Substitutions in a minibinder against the 5'-deoxynucleotidase HDDC2

The binder covers a mostly helical surface of HDDC2 from placental mammals, where a hydrophobic patch of methionine, valine, isoleucine and leucine is bordered by charged side chains, many of them acidic. All structures and binding effects described here are computed, and however plausible, none has been measured.

Target sequence: RNLLQFLRAGQFKRVPRTGWVYRNVERPESVSDHMYRMAVMALVTKDDHLNKDRCVRLALVHDMAECIVGDIAPADNIPKEEKHRREEEAMKRLTQLLSKDLGKELYELWEEYETQSSAEAKFVKQLDQCEMILQASEYEDLENKPGRLQDFYDSTAGKFHHPEIVQLVSELEAERNANIAAAAAAAAT

Starting binder, 64 residues: QKRLGLAESMMLILRYLKRFRRTGESAQTIADAFMAEARRTDPNYSDEIKVALRGYLEHLQANQ

At the start, binder helix 1 lays Leu6, Ala7, Ser9, Met10 and Met11 over the patch around target Met41, Val44 and Leu168. Binder helix 3 runs from target Leu43 past Tyr36 to Asp33, and the binder's last residue reaches target Arg27. Each design is made from the best one so far, called the parent, and is compared with it. Substitutions are always in the binder.

1. Leu6→Phe/Ala52→Thr. Leu6, early in helix 1, sits among target Met41, Val44, Glu164, Ile165 and Leu168, with backbone hydrogen bonds to Val44 and Glu164. In helix 3, the Ala52 backbone hydrogen-bonds to target Tyr36. Predicted affinity is about unchanged, and the parent stays. Phe6 trades target Met41 for Thr45, and Thr52 meets target Val40 and Leu43. Both positions lose their backbone hydrogen bonds, and binder Arg3 and Glu8 lose their salt bridges, so the new packing may simply offset the lost polar contacts.

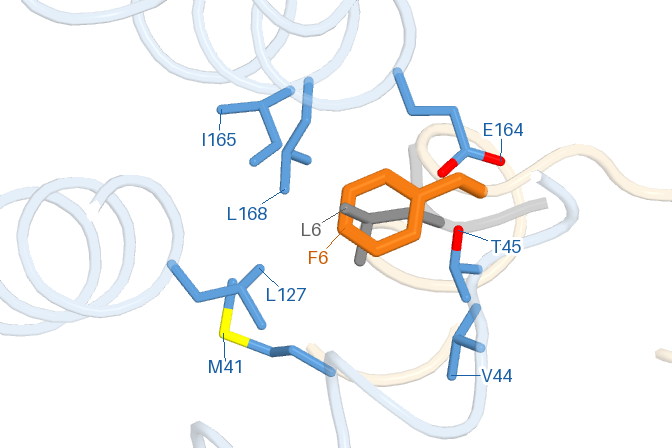
Leu6→Phe near target Met41, Val44, Thr45 and Leu168, with the old side chain gray, the new one orange and target residues blue. Dashes in these pictures mark polar contacts in a single prediction; the discussion ignores those that don't recur across predictions.

2. Leu4→Asp. Leu4, in the loop before helix 1, only grazes target Val44 and Lys46. Predicted affinity falls sharply. The variant has no reliable placement on the target, and such light contacts do not explain the loss. One possibility is that a carboxylate is unwelcome in a loop that passes target Asp48 and Glu164.

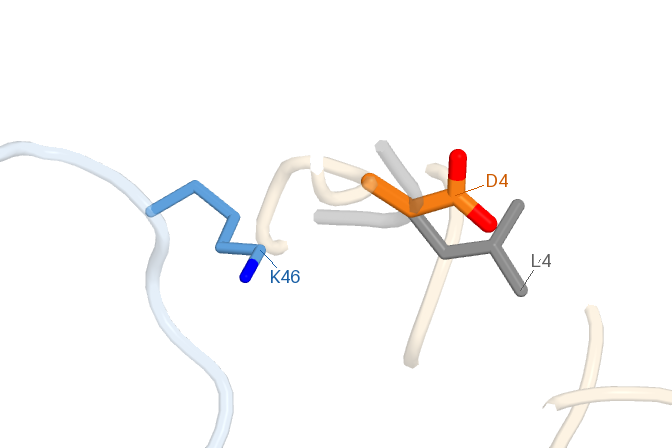
Leu4→Asp beside target Lys46.

3. Lys2→Gln/Leu17→Phe/Gly55→Leu. Leu17 in helix 1 brushes target Arg37 and Glu138, while Lys2 in the opening loop and Gly55 in helix 3 make no lasting target contact. This design is a better predicted binder and becomes the parent. Phe17 lightly touches target Glu138 and the other two remain uninvolved, so the contacts offer no explanation. Replacing a helical glycine could steady the binder's fold, but the three effects cannot be separated.

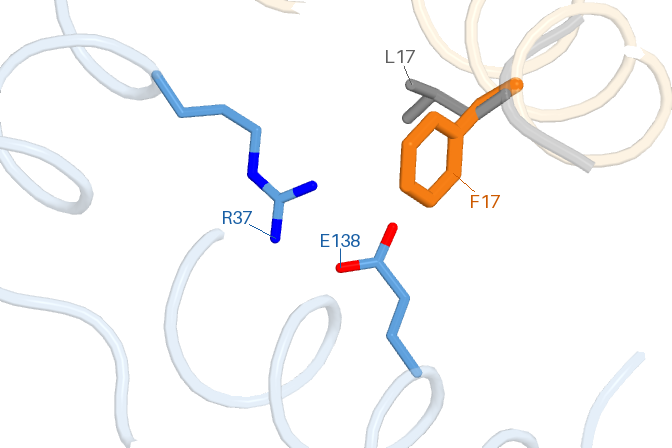
Leu17→Phe with target Arg37 and Glu138.

4. Lys18→Leu/Tyr56→Gln. Lys18 in helix 1 forms a salt bridge with target Glu175, and Tyr56 in helix 3 rests against target Tyr36. The pair is far inferior by the score. Leu18 lies against target Asp141 without answering its charge, Gln56 only skims target Tyr36 and Arg37, and binder Ala52 loses its hydrogen bond. Losing the ion pair, the aromatic packing or both could be responsible.

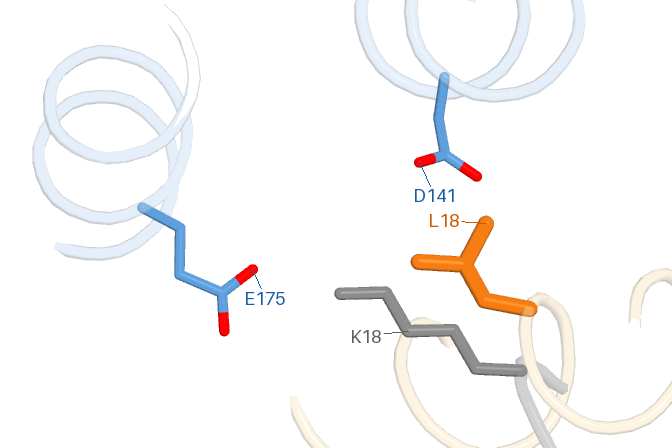
Lys18→Leu with target Asp141 and Glu175.

5. Asn63→Tyr. Asn63, at the end of helix 3, makes glancing contact with target Arg27. Predicted affinity holds about level, and the substitution is not kept. The ring extends toward target Lys13 and Arg14 as well as Arg27, but touches each so lightly that it probably buries little surface.

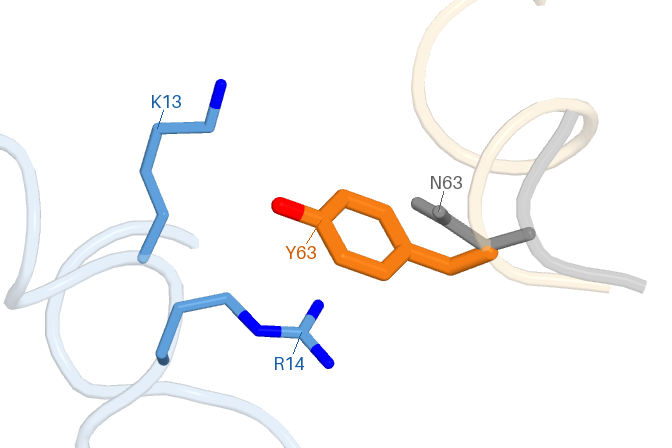
Asn63→Tyr near target Lys13 and Arg14.

6. Glu8→Tyr/Ile49→Trp. Glu8 in helix 1 pairs with target Lys46 but also lies near the like charge of target Glu164. Ile49 in helix 3 sits on target Leu43 and Val44. The result is a much poorer predicted binder, with no dependable pose. The indole may be too large for its site, although the lost salt bridge could also contribute.

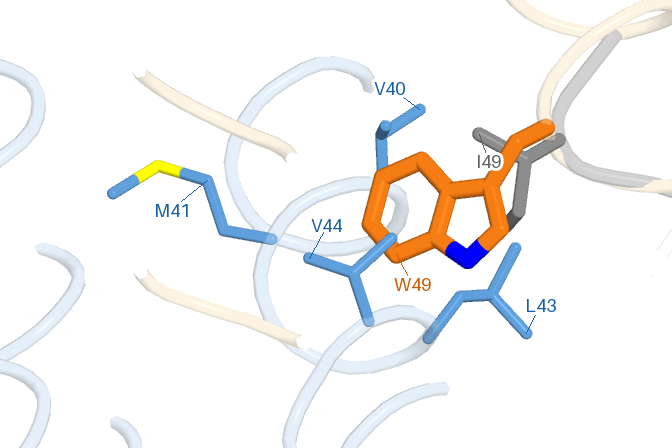
Ile49→Trp, overlaid on the earlier design's pose, with target Val40, Met41, Leu43 and Val44.

7. Ser9→Phe. The small Ser9 side chain in helix 1 contacts target Val44. Predicted affinity falls steeply. Phe9 reaches target Val40 as well as Val44, yet binder Leu6 loses target Ile165 and binder Ala52 loses its bond to target Tyr36. The ring seems to act as a wedge, gaining local contact while disturbing the seating of both helices.

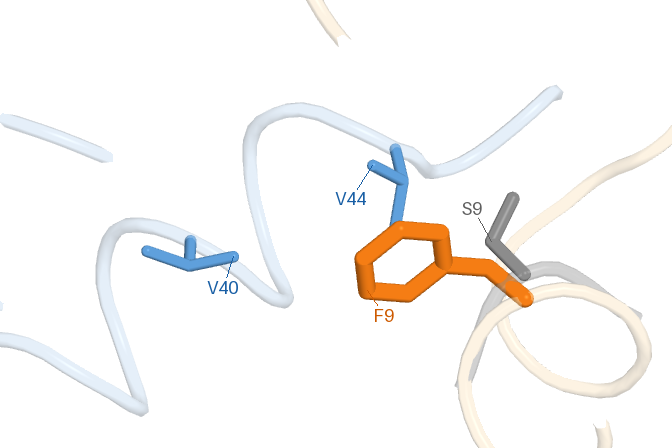
Ser9→Phe against target Val40 and Val44.

8. Arg3→Pro/Ala52→Gly/Asn63→Met. Arg3, in the opening loop, lies along target Lys46 and forms a salt bridge with target Asp48. Ala52 bonds through its backbone to target Tyr36, and Asn63 grazes target Arg27. By the score, this design is far inferior, and its position on the target is uncertain. Proline removes an ion pair and glycine may loosen helix 3, but no single substitution can be blamed.

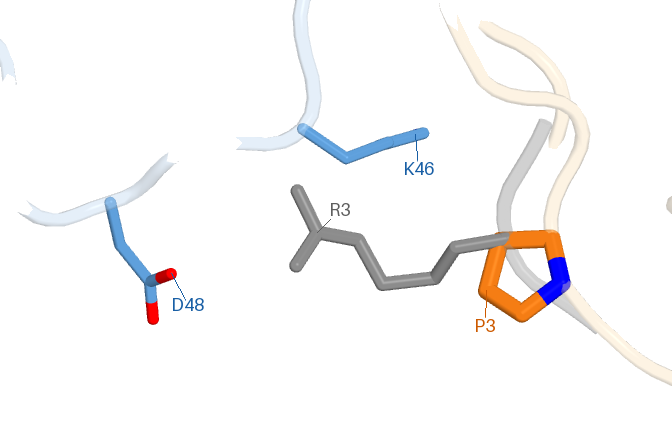
Arg3→Pro with target Lys46 and Asp48.

9. Leu4→Phe/Ala7→Asn/Met11→Tyr. Leu4 brushes target Val44 and Lys46. In helix 1, Ala7 fits against target Gln167 and Leu168, and Met11 against target Leu168 and Glu171. There is a large fall in predicted affinity, and no trustworthy complex emerges. All three side chains grow, and crowding around target Leu168 is a plausible but unisolated cause.

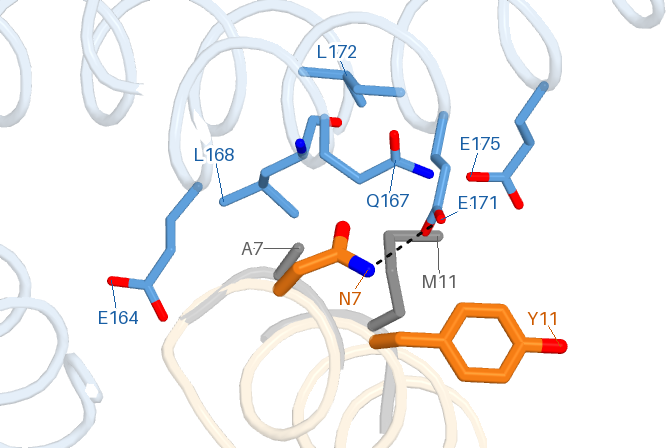
Ala7→Asn/Met11→Tyr facing target Gln167, Leu168, Glu171 and Leu172.

10. Ile49→Trp. The helix 3 isoleucine that covers target Leu43 and Val44 is now changed alone. The design is a far poorer predicted binder, again without a settled pose. Tryptophan is therefore enough to produce a loss like that of design 6, probably because its bulk does not fit against the target helix. The effect of Glu8→Tyr remains unknown.

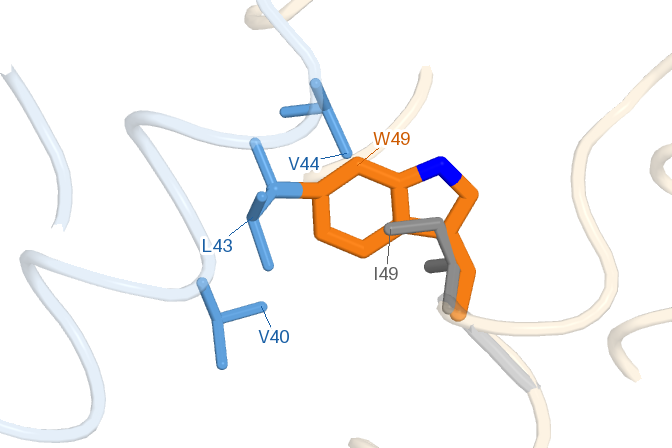
Ile49→Trp beside target Val40, Leu43 and Val44.

11. Arg3→Ile/Gly5→Leu/Glu48→Asp. Arg3 engages target Lys46 and Asp48, while Gly5 in the same loop skims target Val44, Lys46 and Glu164. Binder Glu48 in helix 3 just reaches target Leu43. Predicted affinity falls a long way, and the binder cannot be placed with confidence. As in design 8, the arginine's charge is gone, but leucine might also crowd the turn into helix 1, where glycine needs little room.

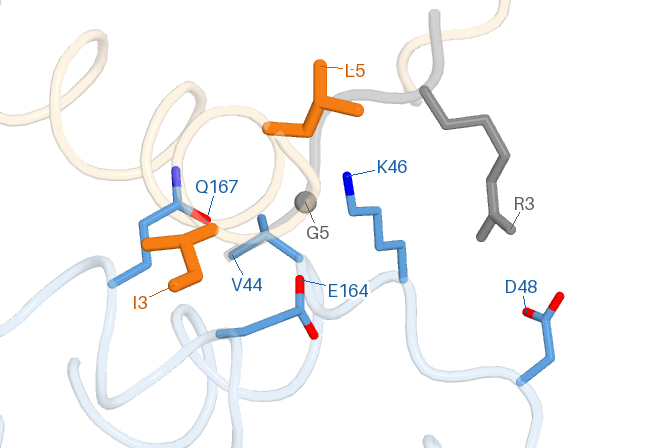
Arg3→Ile/Gly5→Leu, overlaid on the earlier design's pose, with target Val44, Lys46, Asp48 and Glu164.

12. Leu6→Ile/Ala27→Pro/Glu58→Arg. Leu6 occupies the hydrophobic patch, whereas Ala27 in helix 2 and Glu58 in helix 3 have no persistent target partner. The combination is inferior by the score. Ile6 shifts toward target Thr45 and Phe123, giving up target Ile165, Leu168 and the backbone bond to Val44. Branching next to the backbone may suit this site less well, though the other substitutions could act through the fold.

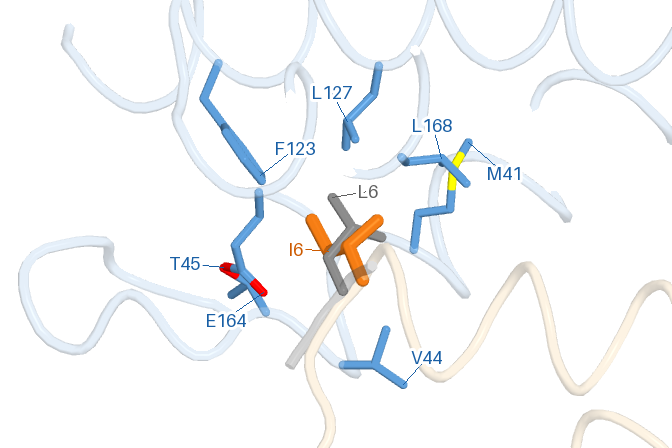
Leu6→Ile among target Met41, Val44, Thr45, Phe123 and Leu168.

13. Leu14→Arg. Leu14, midway along helix 1, contacts target Leu134. Predicted affinity rises, and Arg14 is carried forward. The arginine forms salt bridges with target Asp141 and Glu175, hydrogen-bonds to target Ser137 and lies against target Leu172. Binder Met10 also gains target Arg37, and binder Arg21 gains target Leu142. Arginine likely suits this boundary because its aliphatic stem can cross nonpolar surface and deliver a positive charge to the acidic rim.

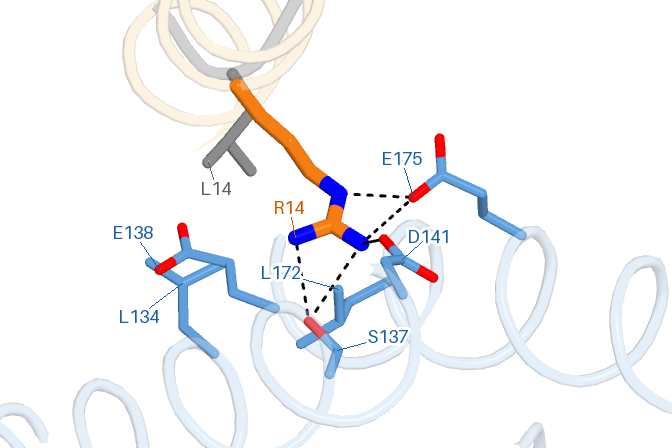
Leu14→Arg with target Leu134, Ser137, Asp141, Leu172 and Glu175.

14. Ile49→Val/Gln64→Asp. Ile49 covers target Leu43 and Val44, and the terminal Gln64 only brushes target Arg27 in this parent. The design is about equal by the score, so the parent is retained. Val49 keeps target Val44 but releases Leu43, Asp64 remains marginal, and binder Arg14 picks up target Leu134. Position 49 appears to tolerate a small reduction in size much more readily than a large increase.

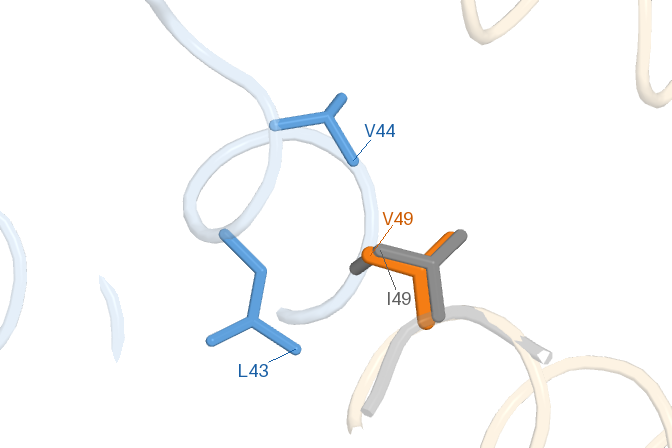
Ile49→Val next to target Leu43 and Val44.

15. Glu8→Pro/Gln64→Tyr. Glu8 lies between the attraction of target Lys46 and the repulsion of target Glu164, while Gln64 hardly engages target Arg27. The pair is superior by the score and becomes the parent. Tyr64 settles against target Arg27, Glu29 and Asp33, hydrogen-bonding to Asp33 and the target Ser30 backbone. Pro8 merely grazes target Gln167, and binder Leu6 loses its packing against target Val44 but keeps the backbone bond. The tyrosine may fasten the binder's end, while proline, often tolerated in a helix's first turn, removes a repulsion along with the salt bridge. Either could supply the gain.

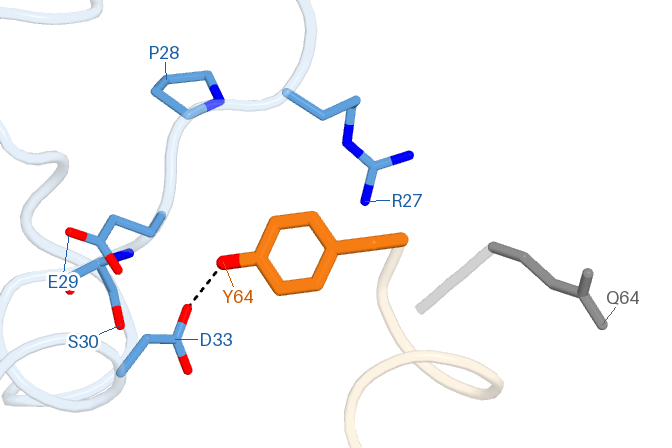
Gln64→Tyr, with the old binder overlaid on the new pose, near target Arg27, Glu29, Ser30 and Asp33.

16. Leu6→Ile/Tyr64→Gln. Leu6 contacts target Met41, Glu164, Ile165 and Leu168, and Tyr64 holds the target stretch from Arg27 to Asp33. Predicted affinity falls heavily, leaving no credible pose to inspect. The loss exceeds that of design 12, which also carries Ile6. This is consistent with a useful role for Tyr64, although the backgrounds differ.

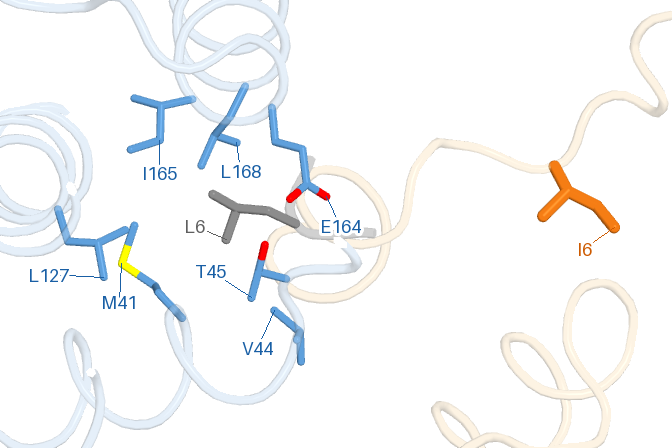
Leu6→Ile, overlaid on the earlier design's pose, with target Met41, Val44, Ile165 and Leu168.

17. Leu6→Ile/Pro8→Glu/Lys18→Arg. Leu6 fills the hydrophobic patch, Pro8 skims target Gln167, and Lys18 now pairs with both target Asp141 and Glu175. This is a poorer predicted binder. Glu8 regains target Lys46, along with its closeness to target Glu164, and Arg18 preserves both salt bridges. Ile6 repeats the shift seen in design 12, and binder Tyr64 loses its hydrogen bond to target Asp33. Isoleucine is the recurring suspect, though it is never tested alone.

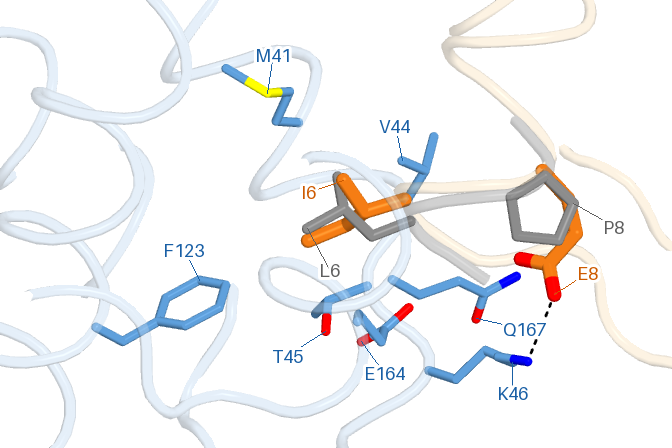
Leu6→Ile/Pro8→Glu with target Met41, Val44, Lys46, Phe123 and Glu164.

18. Leu6→Met/Ala52→Glu. Besides its hydrophobic packing, Leu6 makes backbone bonds to target Val44 and Glu164, and Ala52 makes one to target Tyr36. The design is greatly inferior by the score, and its binding mode is unresolved. Glutamate may bring a charge against target Val40 and Leu43, which Thr52 touches in design 1, or flexible methionine may fill the leucine site less well.

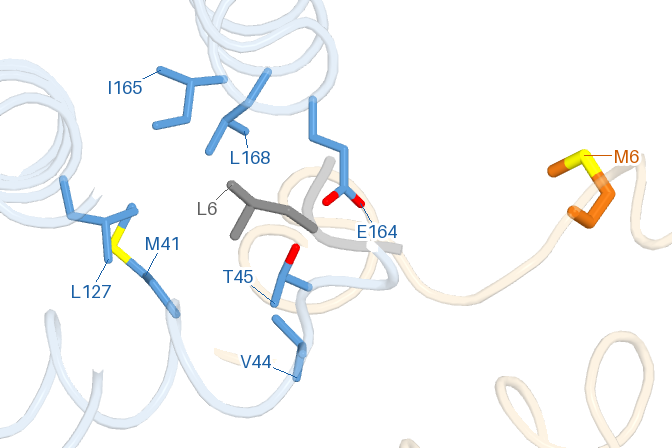
Leu6→Met, overlaid on the earlier design's pose, among target Met41, Val44, Ile165 and Leu168.

Design 15 is the best overall, a far better predicted binder than the start, with a confidently modelled interface. It carries Lys2→Gln/Glu8→Pro/Leu14→Arg/Leu17→Phe/Gly55→Leu/Gln64→Tyr.

Final sequence: QQRLGLAPSMMLIRRYFKRFRRTGESAQTIADAFMAEARRTDPNYSDEIKVALRLYLEHLQANY

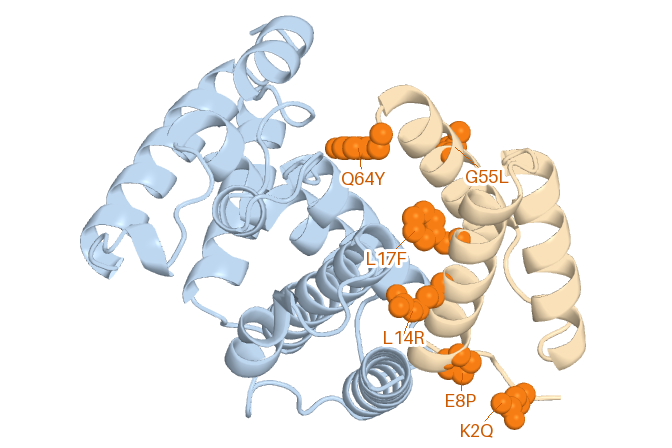
The whole final complex, with the target pale blue, the binder pale orange and side chains that differ from the start as orange spheres.

The predictions favor a closely fitted hydrophobic center. Binder Leu6, Ala7, Met10 and Met11 cover the patch around target Met41 and Leu168, and no design that replaces Leu6 improves on its parent. Near target Val44, they favor a small residue at binder position 9 and a modest aliphatic one, isoleucine or perhaps valine, at 49.

Around that center, the predictions favor complementary charge and well-placed rings. The clearest single gain is binder Arg14, which joins Lys18 opposite target Asp141 and Glu175. Support for Arg3 beside target Asp48, Tyr56 on target Tyr36 and Tyr64 near target Asp33 comes only from combined substitutions. The changes most clearly to avoid are bulky aromatics at binder positions 9 and 49 and aspartate at position 4, each of which alone sharply lowers predicted affinity.